The target is an XRE family transcriptional regulator from Actinomycetota.

Target sequence: MGRLRARGATSCQYALYMMRWLDRPPEDFLTGASSATGDPTLPAAGPDARLRWNLPQLHDALNRRRQDEALTWAQLAAELDCTPARLTNLRTAREADMALAMRVTQWLALPAARFIHPVTAEDLAAR

Starting binder: MSEEEKELEKKREELKEMASKILSVYVNSKSYNNEIEKKFFELADLFMSVAEDMIEDGKSLSQKEETMKKKFRKFKEELKSQ

This is the structural model for those sequences.
């Protein structure tokens, strides 16, 4: 069970399900969260869909803003309190680090919901 | 509303409070740790099982709730020790 979850399921999937069940945005649970520009409401998902982080989209937004501010990955990692490898590998990570992803969206001043989307069980199985 | 429905509503609100606490501990973690991630996954999976039982009949509720509370307390203690 744990091995299958590590390969195909993420703890973020369960966390996002619980947040949606509570009808509360992810920022409600983050200590010291700043107001972000935009709607923090998590997108709706049908009964056969689950919410997931769009990590490539998150990484692309992070990289674009990093370049605009002329930061190296090492400098940005220091601001986000993580290793540079955690950031550069974010695009291809199989499982999202929810806490890191939240720190990234806070740094971007954008709601986490912008980078979260529904995926169907059929889509999850095809992966 | 029947007495049974009132009791289920009270337990549902207790579950919501527990879920909020679990989520807060999870999203505020500063360190990636595969063991903590696995423990959160097990806790969240148990939470989903309890929530599903509440919807259907609730008969296994108190035993699963006790297990969930114990695992959450241990999860909090391990994060504090890091």
């Amino acid at each position: 069970m744990g091995r299958l979850r590590a390969r195909g399921a993420t703890s973020c999937q369960y966390a996002l399900y619980m947040m949606r069940w509570l009808d509360r945005p992810p920022e409600d649970f983050l200590t010291g969260a700043s107001s972000a520009t935009g709607d923090p409401t998590l997108p709706a998902a049908g009964p056969d869909a689950r919410l997931r982080w769009n990590l490539p989209q998150l990484h692309d937004a992070l990289n674009r803003r990093r370049q605009d501010e002329a930061l190296t990955w090492a400098q940005l990692a220091a601001e986000l309190d993580c290793t540079p490898a955690r950031l550069t590998n974010l695009r291809t990570a199989r499982e999202a680090d929810m806490a890191l992803a939240m720190r990234v969206t806070q740094w971007l001043a954008l709601p986490a919901a912008r980078f979260i989307h529904p995926v169907t069980a059929e889509d999850l199985a095809a992966r | 509303m029947s007495e049974e429905e009132k009791e289920l509503e009270k337990k549902r609100e207790e579950l919501k409070e527990m879920a909020s606490k679990i989520l807060s501990v999870y999203v505020n973690s500063k360190s990636y740790n595969n063991e903590i991630e696995k423990k959160f996954f097990e806790l969240a999976d148990l939470f989903m099982s309890v929530a599903e039982d509440m919807i259907e009949d609730g008969k296994s509720l108190s035993q699963k709730e006790e297990t969930m509370k114990k695992k959450f307390r241990k999860f909090k203690e391990e994060l504090k020790s890091q």

Every structure and effect described here comes from computational prediction, not measurement.

## Design 1: Ser20, Leu23 and Asp45

Problem: What happens when the binder takes Ser20 to Arg, Leu23 to Glu and Asp45 to Pro? Ser20 hydrogen-bonds to target Arg24, Leu23 nestles among target Ala15, Met18, Met19 and Phe29, and Asp45 engages target Arg5 and Tyr14.

Solution: The predicted effect is strongly negative, and no reliable binding pose emerges. A charge in a hydrophobic patch and a proline in a helix are both plausible culprits.

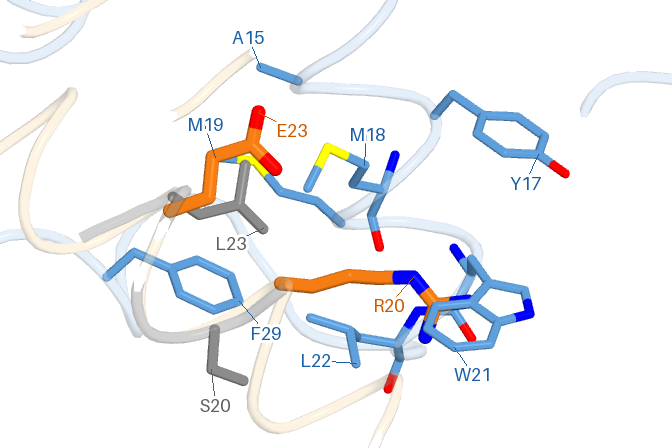
Leu23 to Glu and Ser20 to Arg overlaid on the earlier pose near target Met18, Met19 and Phe29, with old side chains gray, new ones orange and target residues blue. Dashes in these pictures mark polar contacts in a single prediction; only those that persist from model to model count as bonds in the text.

## Design 2: Met48

Problem: In the binder's second helix, Met48 rests against target Tyr14 and Tyr17. What does Met48 to Leu do?

Solution: It is predicted to be tolerated, but is not kept. Leucine retains both tyrosines and adds target Leu4, apparently filling the same hydrophobic role.

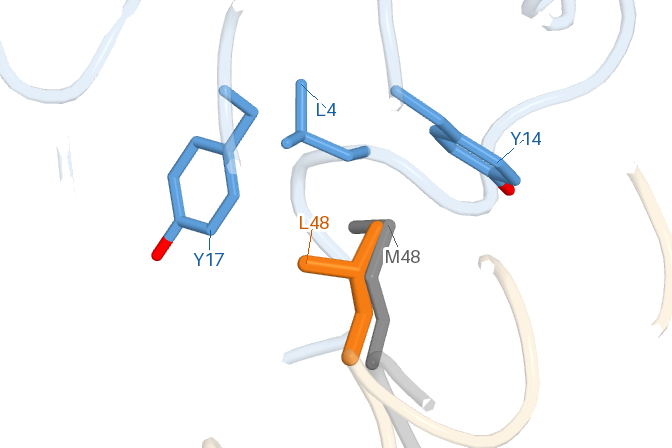
Met48 to Leu beside target Leu4, Tyr14 and Tyr17.

## Design 3: Tyr26, Glu37 and Phe41

Problem: Binder Tyr26 and Glu37 hydrogen-bond to target Ser11, while binder Phe41 covers target Ala9, Thr10, Ser11 and Tyr14. How do Tyr26 to Gln, Glu37 to Pro and Phe41 to Tyr fare together?

Solution: This is a far poorer predicted binder that cannot be placed confidently. Losing Tyr26's ring or disrupting the second helix with proline could be responsible.

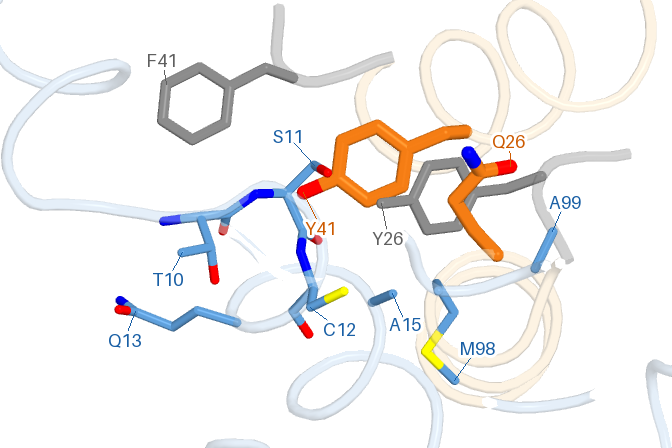
Tyr26 to Gln and Phe41 to Tyr overlaid on the earlier pose near target Thr10, Ser11 and Met98.

## Design 4: Met48

Problem: What about Met48 to Tyr, putting a binder ring next to target Tyr14 and Tyr17?

Solution: The predicted effect is neutral, so the starting design stays. The tyrosine keeps both neighbors, reaches target Met1 and Arg5, and hydrogen-bonds to target Tyr14's backbone. Extra contacts need not mean a better design.

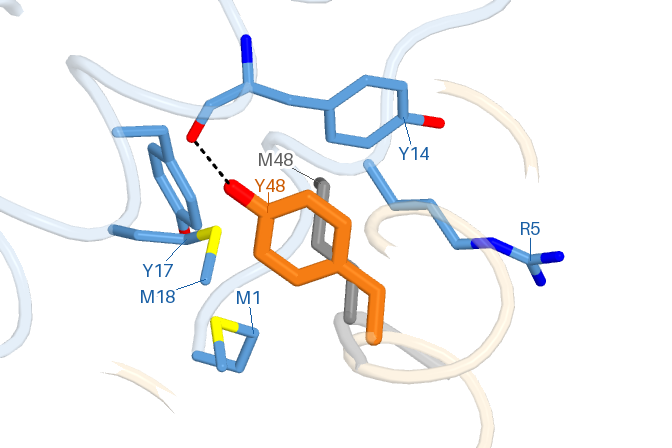
Met48 to Tyr among target Met1, Arg5, Tyr14 and Tyr17.

## Design 5: Leu23, Phe40 and Phe41

Problem: Binder Leu23 and Phe40 both touch target Ala15, and binder Phe40 and Phe41 both touch target Ser11. What follows from Leu23 to Ile, Phe40 to Glu and Phe41 to Val?

Solution: The trio is predicted to diminish binding. Ile23 loses target Ala15, Glu40 and Val41 hardly engage, and the binder shifts, losing Asp45's salt bridge to target Arg5. Reduced packing probably contributes, though no single mutation can be blamed.

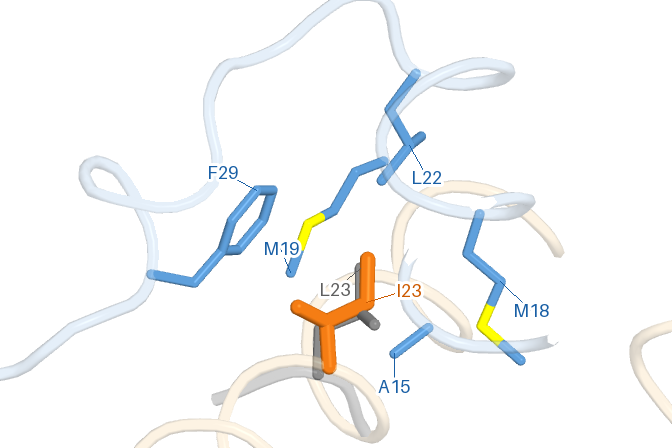
Leu23 to Ile near target Ala15, Met18, Met19 and Phe29.

## Design 6: Ser20

Problem: Ser20, in the binder's first helix, hydrogen-bonds to target Arg24. How does Ser20 to Thr compare?

Solution: It is predicted to boost binding and becomes the best design so far. Threonine keeps that bond and also meets target Phe29, although binder Tyr26 loses its hydrogen bond to target Ser11. The added methyl group likely extends the hydrophobic contact.

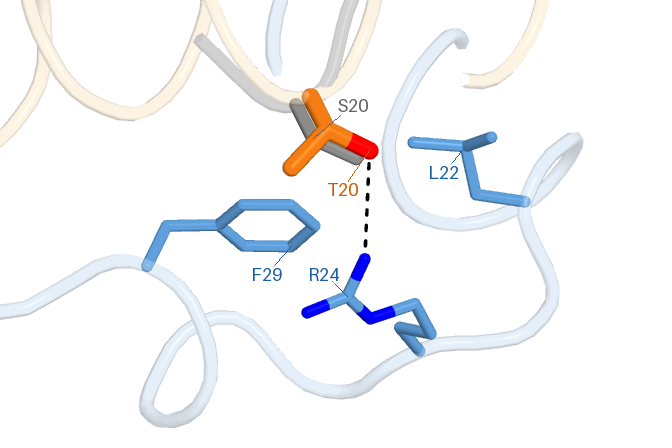
Ser20 to Thr beside target Leu22, Arg24 and Phe29.

## Design 7: Ala19

Problem: Binder Ala19 sits against target Leu22. What is the effect of Ala19 to Gln?

Solution: The predicted effect is negative. Glutamine trades that contact for target Met18 and Trp21, which lose touch with binder Ile22 and Phe47, respectively. A longer, polar side chain seems to crowd this hydrophobic spot.

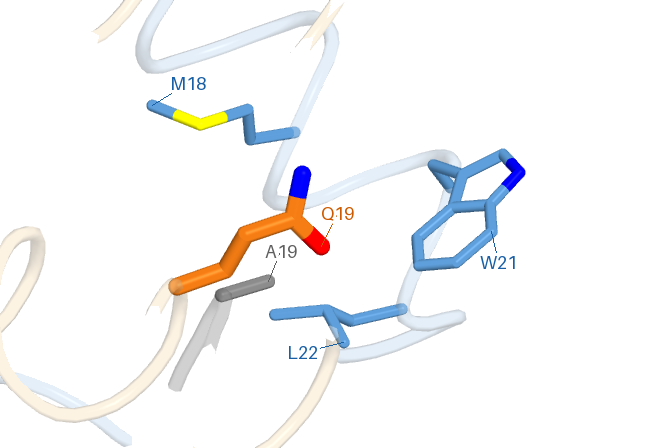
Ala19 to Gln near target Met18, Trp21 and Leu22.

## Design 8: Met18

Problem: The binder's own Met18, in its first helix, has no lasting contact with the target. Does Met18 to Leu matter?

Solution: Predicted binding is essentially unchanged, and the mutation is dropped. Leucine also stays out of the interface, which probably explains the indifference.

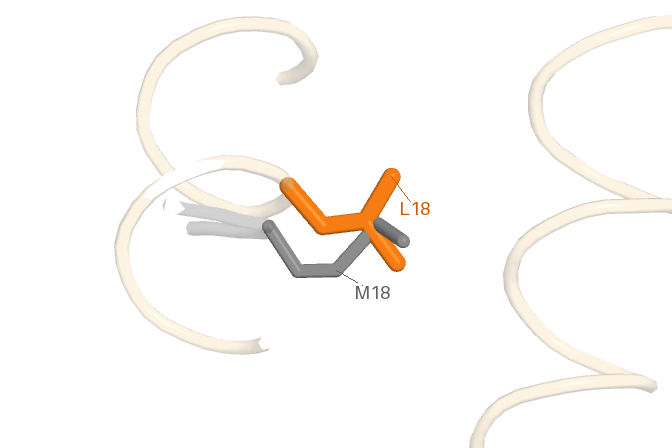
Binder Met18 to Leu, with no target residue close enough to draw.

## Design 9: Asp45

Problem: Binder Asp45 forms a salt bridge with target Arg5 and a hydrogen bond with target Tyr14. What does Asp45 to Met bring?

Solution: It is predicted to be damaging. Methionine only grazes target Met1 and Leu4, and likely cannot replace the carboxylate's polar interactions.

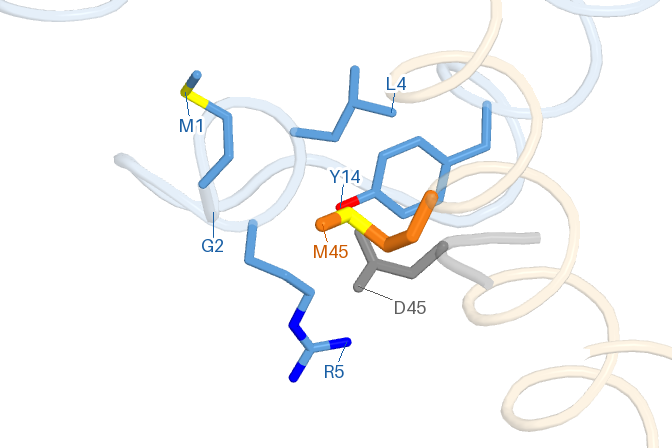
Asp45 to Met near target Met1, Leu4, Arg5 and Tyr14.

## Design 10: Met48, Ser49 and Glu66

Problem: Binder Met48 and Ser49 both touch target Arg5, while Glu66, in the binder's third helix, lacks a steady target partner. What comes of Met48 to Leu, Ser49 to Asp and Glu66 to Lys?

Solution: The set is predicted to be tolerated and is not carried forward. Leu48 adds target Leu4 and Asp49 forms a salt bridge with target Arg5, but binder Leu15 leaves target Trp21. These changes may cancel out.

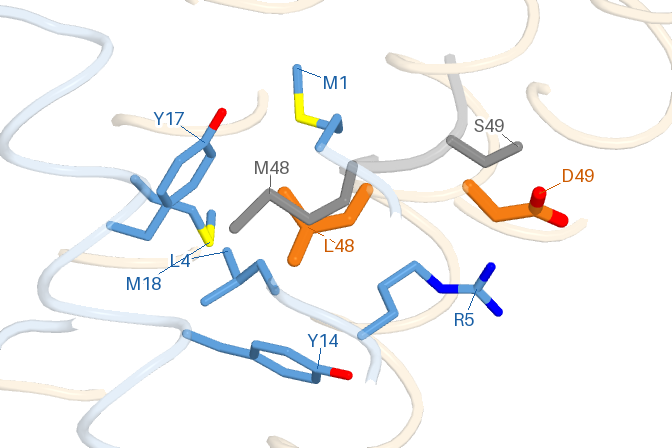
Met48 to Leu and Ser49 to Asp near target Leu4, Arg5 and Tyr14.

## Design 11: Asn28

Problem: Binder Asn28 hydrogen-bonds to a target loop, at the backbone of Phe29 and Thr31 and the side chain of Thr31. How does Asn28 to Tyr fare?

Solution: The result is a poorer predicted binder. Tyrosine leans on target Thr31 without any of those bonds, suggesting that the exposed backbone needs a compact polar partner.

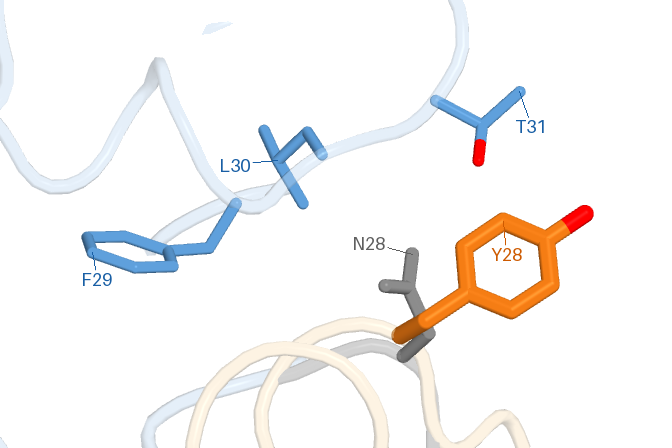
Asn28 to Tyr beside target Phe29, Leu30 and Thr31.

## Design 12: Ser49

Problem: Binder Ser49 lies against target Arg5. What does Ser49 to Asp do alone?

Solution: The predicted effect is neutral, and serine stays. Aspartate touches the arginine without a salt bridge this time, so that pairing looks unreliable.

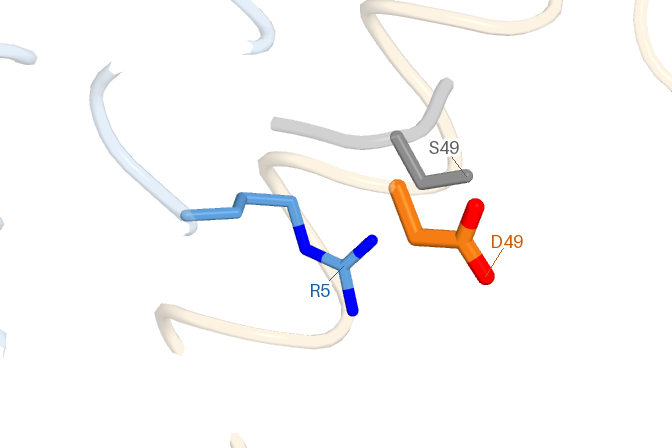
Ser49 to Asp beside target Arg5.

## Design 13: Asp45

Problem: What if the binder's link to target Arg5 and Tyr14 is lengthened by Asp45 to Glu?

Solution: This is predicted to be tolerated, though it is not adopted. Glutamate touches both residues and keeps the hydrogen bond to target Tyr14, but loses the salt bridge. The hydrogen bond may therefore matter more.

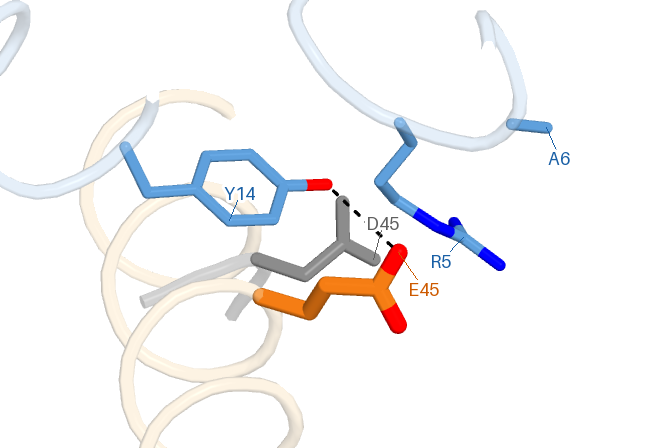
Asp45 to Glu near target Arg5, Ala6 and Tyr14.

## Design 14: Ser29, Phe41 and Ala51

Problem: On the binder, loop residue Ser29 brushes target Ala99, Phe41 covers target Ala9, Thr10 and Tyr14, and Ala51 has no stable contact. What do Ser29 to Val, Phe41 to Asn and Ala51 to Val do?

Solution: Together they are predicted to be advantageous, giving the new best design so far. Val29 still only brushes the target, Asn41 hydrogen-bonds to target Ser11 while retaining Tyr14, and Val51 reaches target Trp21. Binder Tyr32 also gains a hydrogen bond to target Ala99's backbone. New bonds and new packing may both help, but the credit cannot be divided.

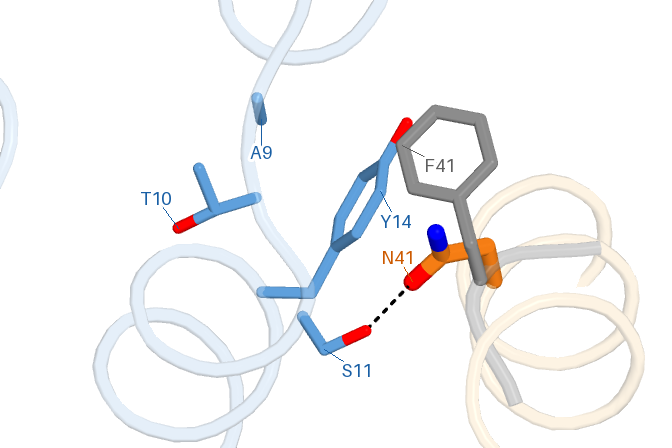
Phe41 to Asn near target Ala9, Thr10, Ser11 and Tyr14.

## Design 15: Tyr26

Problem: Binder Tyr26 spans target Ser11, Ala15 and Met98. What happens with Tyr26 to Leu?

Solution: The swap is predicted to diminish binding. Leucine keeps only target Met98, and binder Tyr32 lets go of target Ala99. The ring's reach probably matters here.

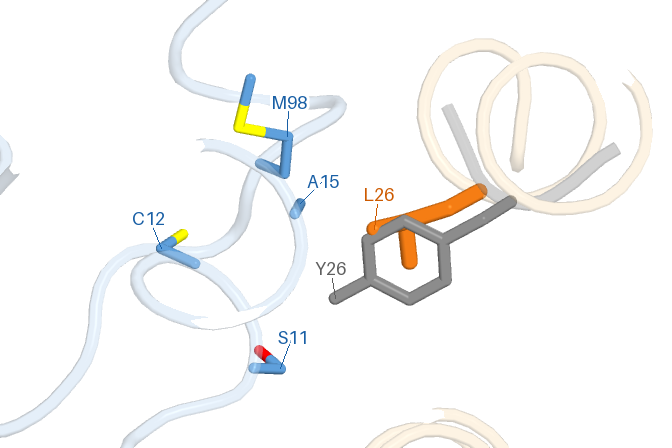
Tyr26 to Leu among target Ser11, Cys12, Ala15 and Met98.

## Design 16: Arg12, Ala44 and Glu52

Problem: Binder Ala44 sits against target Tyr14, while binder Arg12 and Glu52 skim target Trp21 and Arg3, respectively. How do Arg12 to Gln, Ala44 to Ile and Glu52 to Gln combine?

Solution: Their predicted effect is negative. Ile44 adds target Ser11 and the glutamines make little or no contact, while binder Leu15 and Tyr32 lose target Trp21 and Ala99. The bulkier isoleucine may nudge the interface, but it is not tested alone.

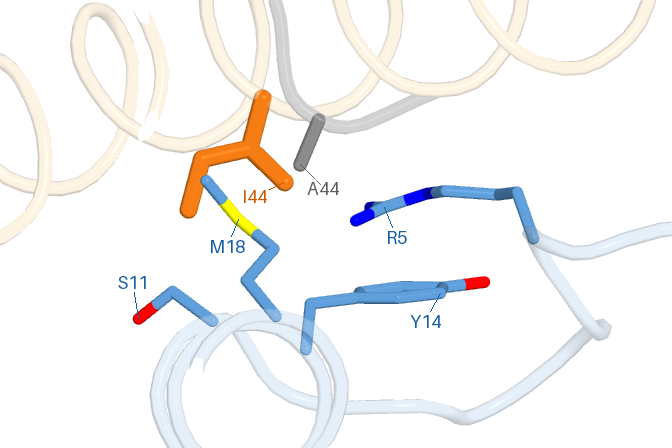
Ala44 to Ile near target Arg5, Ser11, Tyr14 and Met18.

## What this target wants

Design 14 is the overall best and a far better predicted binder than the start. It carries Ser20 to Thr, Ser29 to Val, Phe41 to Asn and Ala51 to Val.

Final binder: MSEEEKELEKKREELKEMATKILSVYVNVKSYNNEIEKKFNELADLFMSVVEDMIEDGKSLSQKEETMKKKFRKFKEELKSQ

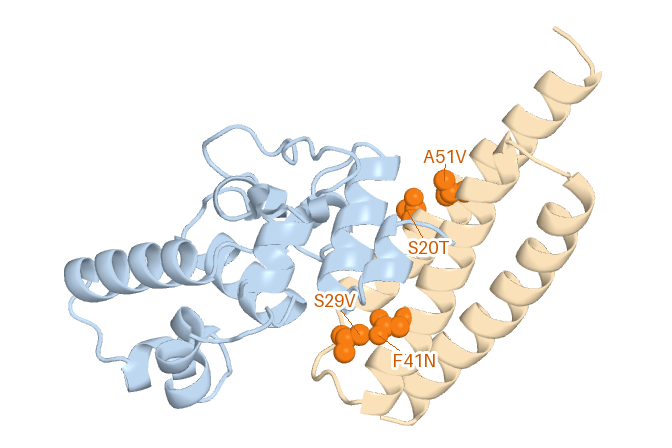
The final complex, with the target pale blue, the binder pale orange and side chains that differ from the start as orange spheres.

The predictions favor a hydrophobic face across two binder helices, with Ile22, Leu23, Phe40 and Phe47 covering the target helix around Ala15, Met18 and Trp21. Nearby, the binder does best with a small Ala19, a long aromatic Tyr26 and possibly a small Ala44.

Around that face, they favor well-placed polar groups on the binder: Thr20 for target Arg24 and Phe29, Asn28 for the backbone around target Thr31, and Asp or Glu at position 45 for target Tyr14. Binder Val29, Asn41 and Val51 are supported only as a set, while positions 18, 48 and 49 accept the substitutions tried without gain.

The predictions argue against a large polar residue at binder position 19 and against bulky replacements that erase the hydrogen bonds at 28 or 45. Combined mutations also warn against prolines in the second helix and charges in the hydrophobic face.